User: What is the target, and where does the binder sit?

Target: MDANVFSKANILFDHDSQTQEEAFHAIAEHVNKLGYADSVDSFFTGLMNREKETTTGFKNGIAIPHSNDASVKRPGLFVIKFDHQIEWNALDKKPVQVAIALSIPQEGSKEHLRLLSKIARKLMDEDFTKIILENDDPDILAQAINEI

Starting minibinder: MTIPQLEEKIVRLKARIGELERRLATSGDSEEKDRLYVLIMQYKALWIYLKEFVREYPDGEVVEEKLRELVEAGGLDFDEFMRSIA

The predicted pose of the binder on its target:
């Protein structure tokens, strides 16, 4: 995976978030801090608005929150590991422990469609999801993400 | 196709996603569930991007090749997708 899209710096260990809204705010702060979006509030609102359309909660404790908000400056993939299980109305109705978040420029839609499809297919691999859920070593997490 | 025709397809796609989610919730077949998880995510991704596509190209007609490129970029077969939301 392109190092500008994902690197170990894009991994956040979130100790405090207990709700989806708190998680979205933490994600937006992280995305902005790394320079992928130029407004925390705008990116946060984008995540909230996208989630209102349909759940981004997927399977096995993993969600894929994403936003193509106008504040996005470049494409990014971020891994957020939560200390708390967070209700997300996921497709399997289980709470979320990990978010694989995406910042999506309003340009380049085909590349992001490919990435979302690749993520969905990869999340059906139980060995991959086990690595993501059970490891806190950024090197192990980054190696797994680069296999997408 | 025209923009209004594409907008109708987007509405049908949203409805189809709901049908697939209900099928996922009631399926007892693990292979079907696996296919539904991936398909639902692919359809949701495409649904978001088609709404943006309509916003960016509000005038005139949508060239089928551009729509096909988006659908196939999302990991879907165009002809099967179009039949699914007919």
């Amino acid at each position: 995976m392109d190092a500008n899209v994902f690197s170990k710096a894009n991994i956040l260990f979130d100790h405090d978030s207990q709700t989806q809204e708190e998680a979205f705010h933490a994600i937006a702060e992280h995305v902005n801090k790394l320079g992928y979006a130029d407004s925390v509030d705008s990116f946060f609102t984008g995540l909230m608005n996208r989630e209102k359309e349909t759940t981004t909660g997927f399977k096995n404790g993993i969600a894929i929150p994403h936003s193509n908000d106008a504040s996005v400056k470049r494409p990014g993939l971020f891994v957020i590991k939560f200390d708390h299980q967070i209700e997300w109305n996921a497709l399997d109705k289980k709470p979320v422990q990990v978010a694989i978040a995406l910042s999506i420029p309003q340009e380049g839609s085909k590349e992001h469609l490919r990435l979302l499809s690749k993520i969905a297919r990869k999340l059906m691999d139980e060995d991959f999801t086990k690595i993501i859920l059970e490891n806190d070593d950024p090197d192990i997490l980054a190696q797994a993400i680069n296999e997408i | 196709m025209t923009i209004p025709q594409l907008e109708e397809k987007i509405v049908r796609l949203k409805a189809r996603i709901g049908e697939l989610e209900r099928r996922l919730a009631t399926s007892g077949d693990s292979e079907e569930k696996d296919r539904l998880y991936v398909l639902i995510m692919q359809y949701k991704a495409l649904w978001i991007y088609l709404k943006e596509f309509v916003r960016e190209y509000p005038d005139g007609e949508v060239v089928e090749e551009k729509l096909r490129e988006l659908v196939e970029a999302g990991g879907l077969d165009f002809d099967e997708f179009m039949r699914s939301i007919a």

Reply: The target is an EIIA 2 protein of the bacterial phosphoenolpyruvate-dependent sugar phosphotransferase system. The site includes the helical stretch from S109 to M124, residues R50 to K59, and a loop carrying L91. The binder's second helix makes most of the contacts, flanked by the first and third. All structures and binding effects here are computed predictions, with no measurement behind them.

User: The first trial is K51Y. Binder K51, in helix 2, forms a salt bridge with target E53. What happens?

Reply: Predicted affinity is essentially unchanged, so the starting design remains the incumbent, the best so far. Tyrosine makes no lasting contact with the target. The salt bridge appears dispensable, as charge pairs exposed to water often are.

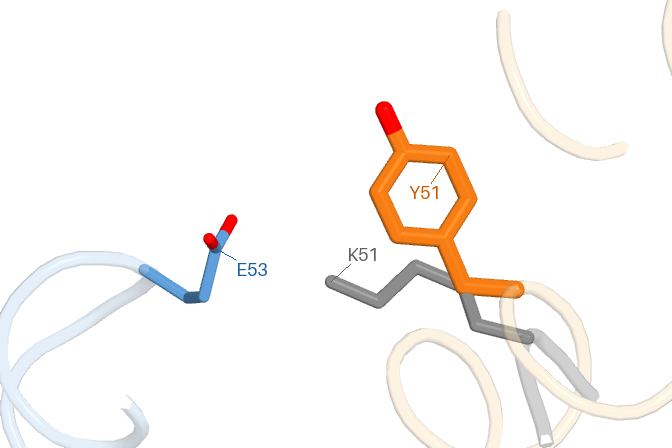
K51Y beside target E53, with the old side chain gray, the new one orange and target residues blue. In every panel, a dashed line is a polar contact in that particular model; the text goes by what most predictions agree on, which may be fewer bonds.

User: What about M41E+Q42W+Y49F+A73Y? In helix 2, M41 lies against target I64, L116 and A120, Q42 hydrogen-bonds to S117, and Y49 meets I104, S109, H112 and L113. A73, in helix 3, touches K110, L113 and R114.

Reply: This set is expected to reduce affinity sharply and is dropped. The binder has no reliable placement, so new contacts cannot be read. Burying a charge at 41 or crowding in aromatic rings at 42 and 73 could be responsible.

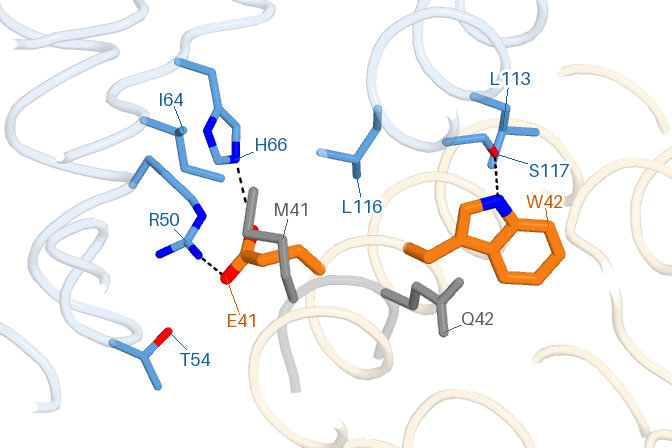
M41E and Q42W with target R50, T54, I64, H66, L113, L116 and S117.

User: And D34W? This helix 2 aspartate rests against target M124.

Reply: The mutant is predicted to bind far worse and is discarded. Tryptophan reaches F58, K59 and L91 as well as M124, but the binder shifts, and its Y37 leaves target K59 and D92. The large ring probably competes for the surface Y37 occupies.

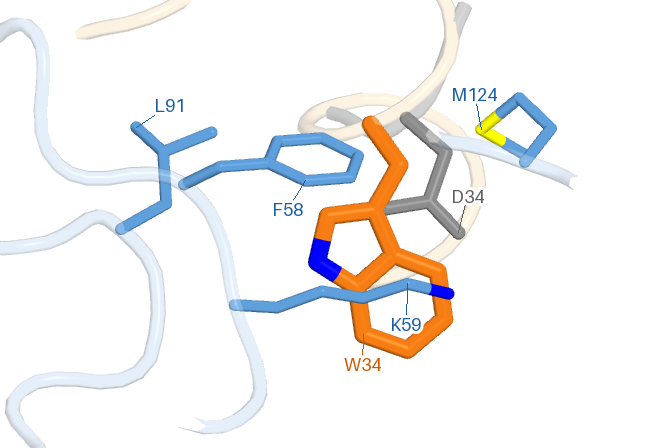
D34W with target F58, K59, L91 and M124, the old binder laid onto the new pose.

User: How does L70I fare? L70, in helix 3, sits against target L113.

Reply: Predicted affinity is higher, and this design becomes the incumbent. Isoleucine only grazes K110 and L113. Elsewhere, binder I48 gains contact with target E53, while Y49 loses H112. Branching nearer the backbone may adjust how the helices settle, but the contacts offer no clear explanation.

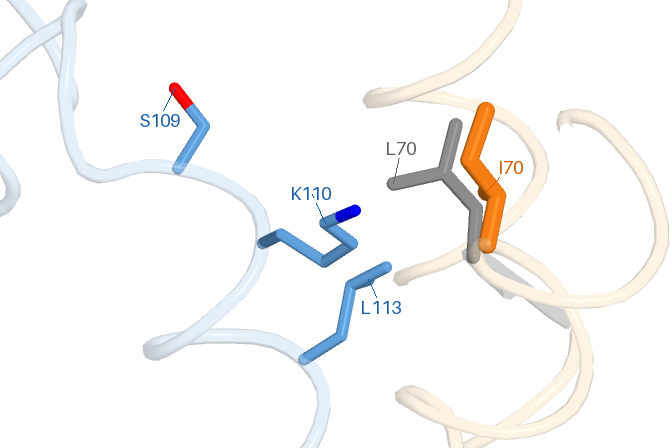
L70I near target S109, K110 and L113.

User: What does E52K do? Binder E52, in helix 2, hydrogen-bonds to target N68.

Reply: It leaves predicted affinity about level, and the incumbent stands. Lysine brushes N68 and Q106, and binder A45 loses contact with L116. Since even a charge reversal is tolerated, that hydrogen bond probably contributes little.

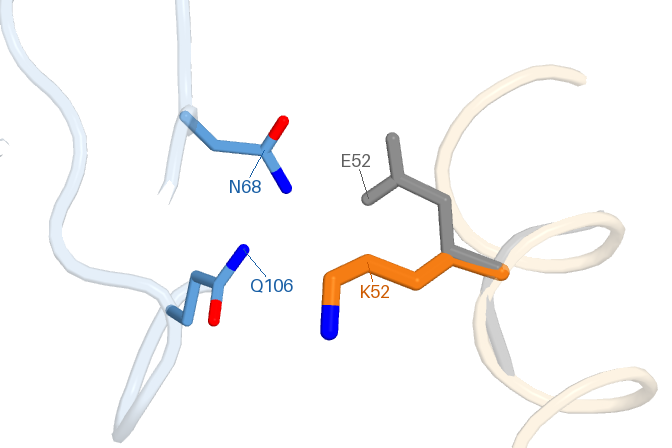
E52K near target N68 and Q106.

User: Take I40G+K44M+L46M+K51L, all in helix 2. I40 contacts target L91, K44 meets T54 and hydrogen-bonds to the T55 backbone, L46 skims L113, and K51 pairs with E53.

Reply: The combination is predicted to destabilize the complex greatly and is not kept. M44 lies against L91 and M46 against L113, while G40 and L51 make no steady contact. Glycine at 40 removes a hydrophobic contact and may loosen the helix, though its share of the loss is unknown.

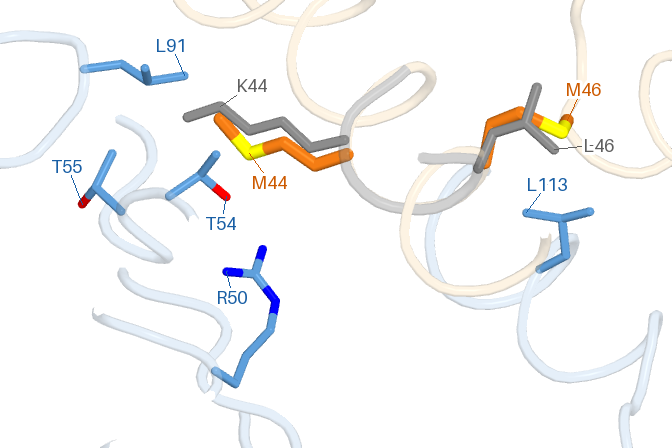
K44M and L46M with target R50, T54, T55, L91 and L113.

User: How about K14R+Y37W+L46D+E69Y? K14, in helix 1, has no steady partner. Y37, in helix 2, nestles among target F58, K59, L91, D92 and M124. L46 skims L113, and E69, in helix 3, forms a salt bridge with K110.

Reply: Predicted affinity is lower, so the incumbent stays. W37 hydrogen-bonds to the T55 backbone and reaches toward I64 and L123, while the other new residues make only glancing contacts. The binder shifts, bringing its E21 near the like-charged target E53. That repulsion, or a carboxylate at 46 beside hydrophobic L113, may offset the tryptophan's contacts.

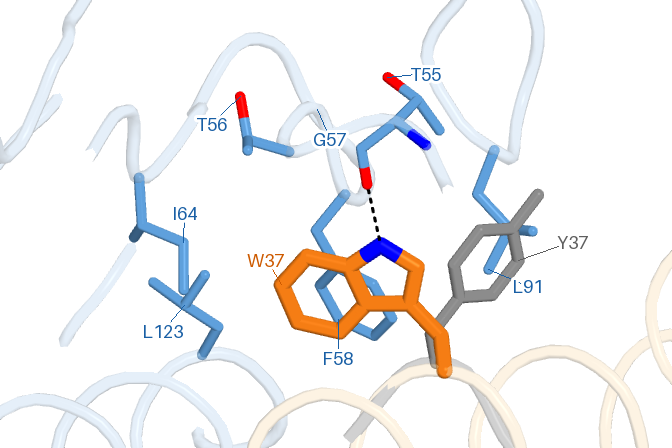
Y37W with target T55, T56, G57, F58, I64, L91 and L123, the old binder laid onto the new pose.

User: What of E21P+K44Q+Y49Q+E72K? E21, in helix 1, touches target L91, K44 engages T54 and T55, Y49 rests on L113, and E72, in helix 3, has no regular partner.

Reply: This variant is predicted to bind worse and is set aside. P21 and Q49 keep those partners, K72 finds none, and Q44 hydrogen-bonds to R50, T54 and the T55 backbone. Proline may distort helix 1, and glutamine offers L113 less hydrophobic surface than tyrosine, but neither is tested alone.

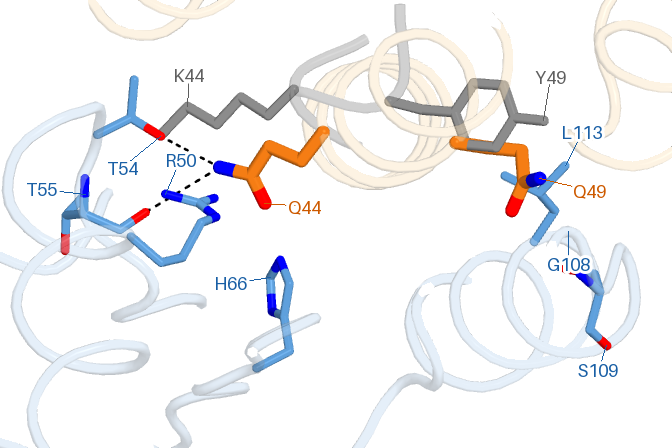
K44Q and Y49Q with target R50, T54, T55, H66, G108, S109 and L113.

User: Consider Y37L+W47Y+I70E+A73D. Y37 occupies the patch around target F58, and W47, also in helix 2, covers E53 and T54. I70 and A73 lie by K110 and L113, with A73 making a backbone hydrogen bond to R114.

Reply: Predicted affinity is much lower, and none of these is retained. L37 loses D92, Y47 loses T54, and E70 still only grazes its neighbors. D73 gains a salt bridge with R114, which may not repay shrinking the aromatic residues and placing charges near L113.

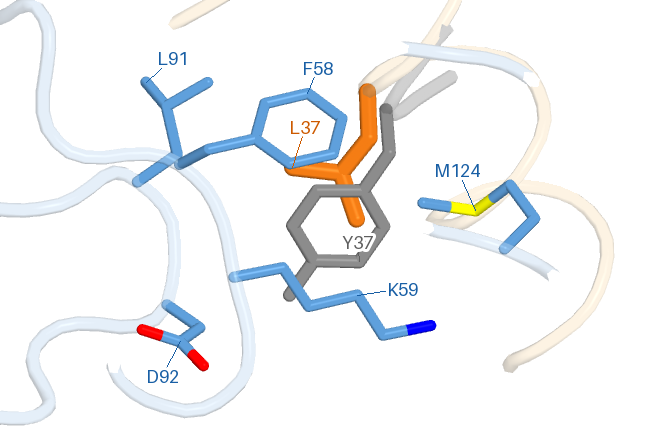
Y37L with target F58, K59, L91, D92 and M124.

User: And A45L? This helix 2 alanine faces target L116.

Reply: It is expected to reduce affinity, so alanine stays. Leucine still meets L116, but binder K44 loses its hydrogen bond to T55 and E21 loses L91. The space seems tight enough that a larger side chain nudges the binder away.

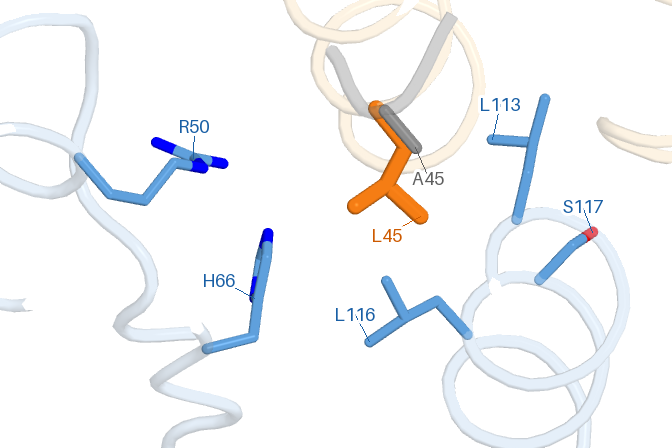
A45L among target R50, H66, L113, L116 and S117.

User: What comes of L24F+I40T+Y49F+E69D? L24, in helix 1, brushes target L91, which I40 also contacts. Y49 rests on L113, and E69 pairs with K110.

Reply: Together they are predicted to destabilize the complex, leaving the incumbent in place. F24 lies against L91, and F49 against K110, H112 and L113. D69 touches K110 without a salt bridge, and T40 loses L91. As with glycine earlier, giving up the hydrophobic contact at 40 is a plausible but unproven cost.

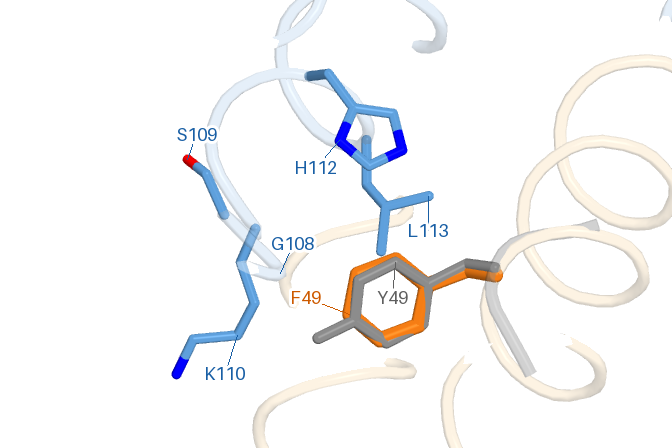
Y49F with target G108, S109, K110, H112 and L113.

User: How does L6W+K44G+I48V+G75A turn out? L6, in helix 1, has no steady target contact. K44 engages T54 and T55, I48 in helix 2 meets R50 and E53, and the backbone of loop residue G75 hydrogen-bonds to R121.

Reply: The set is expected to enhance affinity, and it joins L70I in the new incumbent. W6 stays off the target, G44 lightly touches R50 and T54, V48 keeps both partners, and A75 grazes R121. Binder K14 gains a hydrogen bond to the E53 backbone, and M41 trades I64 and A120 for T56 and L116. Smaller residues at 44 and 48 may let the binder settle closer, though no single mutation can be credited.

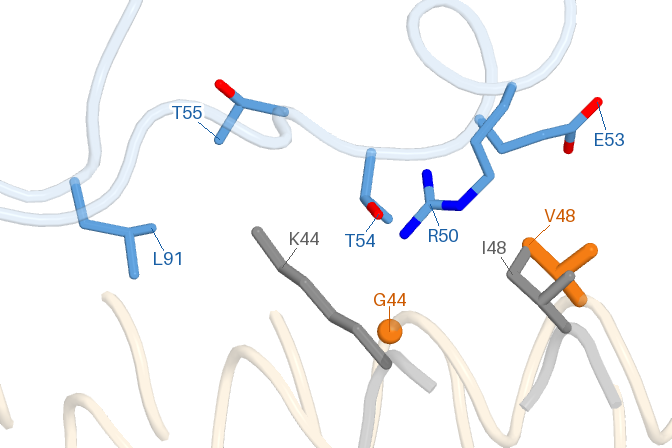
K44G and I48V with target R50, E53, T54, T55 and L91.

User: What about E69D alone? Binder E69 now only brushes target K110.

Reply: Predicted affinity hardly moves, and E69 is retained. Aspartate keeps the charge and the same faint contact, so side-chain length seems unimportant here.

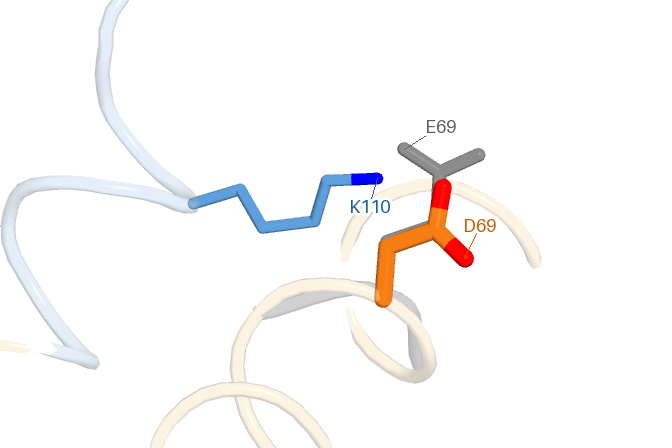
E69D beside target K110.

User: And K14F? Binder K14 now hydrogen-bonds to the backbone of target E53.

Reply: The mutant is predicted to bind worse, so lysine stays. Phenylalanine lies against T54, while binder V48 loses E53 and Y49 loses L113. The ring cannot donate a hydrogen bond and carries no positive charge to complement E53, which likely accounts for the loss.

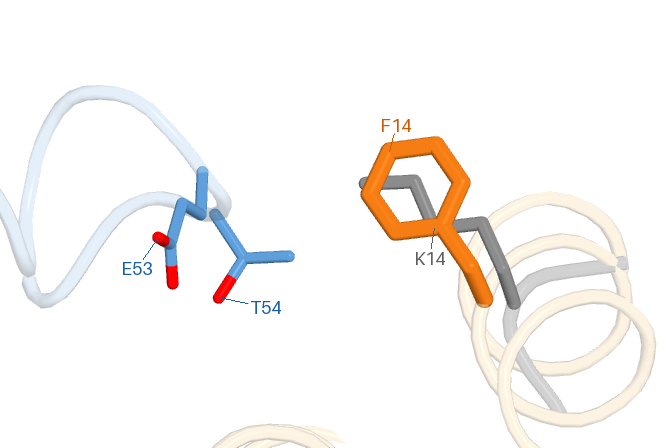
K14F near target E53 and T54.

User: What does F53L do? Binder F53, in helix 2, just reaches target S109.

Reply: Predicted affinity is about the same, and the incumbent holds. Leucine has no steady target contact, suggesting that the ring's touch on S109 adds little.

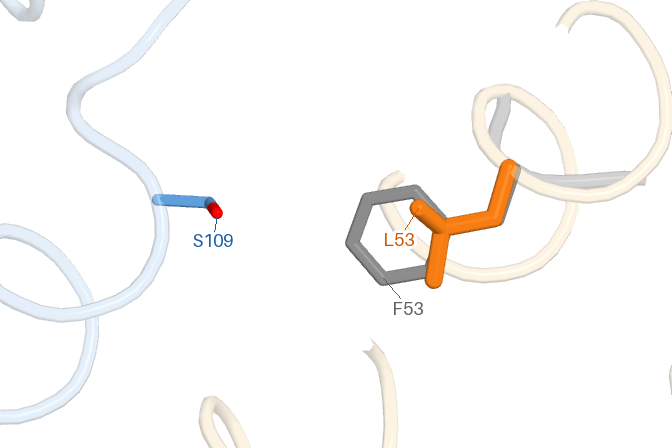
Binder F53L near target S109.

User: And F53I, replacing the same light contact with S109?

Reply: It is predicted to bind about as well and is not adopted. Isoleucine also stays off the target, so the different branching appears not to matter.

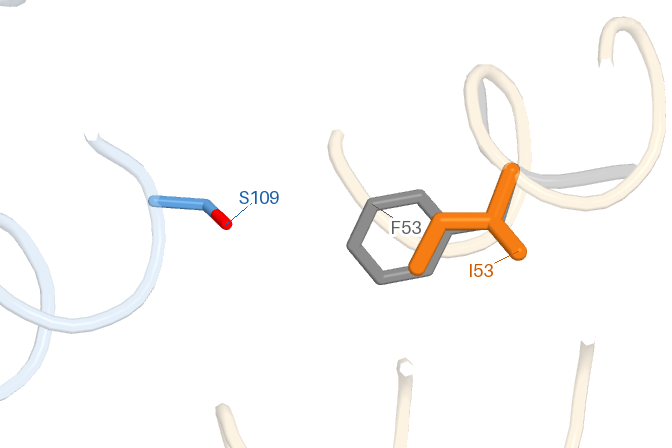
Binder F53I with target S109.

User: What about F53W at that position beside S109?

Reply: No appreciable change in affinity is expected, so F53 remains. Tryptophan does rest against S109, but binder Y49, I70 and A73 lose contacts with L113, K110 and R114, respectively. With smaller and larger residues all tolerated, this position appears peripheral.

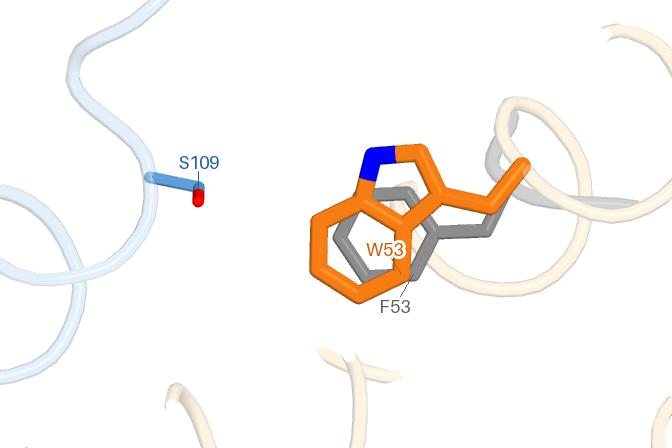
Binder F53W alongside target S109.

User: Which design is best overall?

Reply: It is L6W+K44G+I48V+L70I+G75A, which is predicted to bind far better than the start and has a confidently modelled interface.

Final sequence: MTIPQWEEKIVRLKARIGELERRLATSGDSEEKDRLYVLIMQYGALWVYLKEFVREYPDGEVVEEKLREIVEAGALDFDEFMRSIA

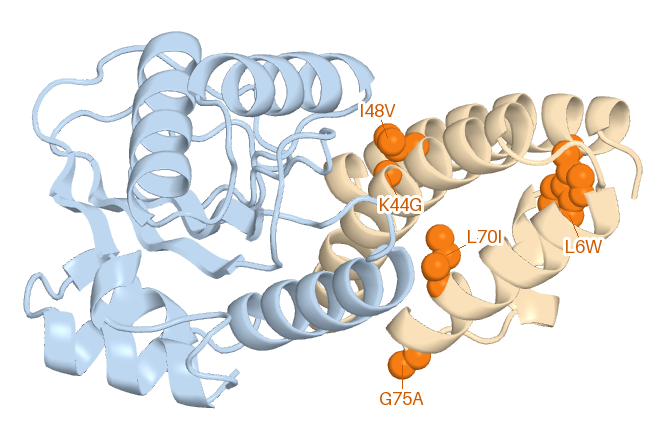
The whole final complex, with the target pale blue, the binder pale orange and side chains that differ from the start as orange spheres.

User: What does this target want from a binder?

Reply: The predictions favor a largely hydrophobic face on helix 2. Binder Y37 sits among target F58, K59, L91, D92 and M124. V38 covers A120, R121 and M124, I40 meets L91, and M41 reaches T56, F58 and L116. L46 and Y49 cover L113, while W47 lies over E53 and T54. These roles rest mainly on contacts and combined mutations.

Single mutations favor isoleucine over leucine at binder position 70, alanine over leucine at 45, aspartate over tryptophan at 34, and lysine over phenylalanine at 14, where it can hydrogen-bond to the E53 backbone. Small residues at 44 and 48 are favored as part of a set. Binder positions 51, 52, 53 and 69 tolerate the single substitutions tried.

The predictions argue against extra bulk at 34 and 45 and, less certainly, against acidic residues facing target L113 or L116, proline in helix 1, and losing the hydrophobic side chain at 40. A new contact seems to help only if the rest of the binder stays well seated.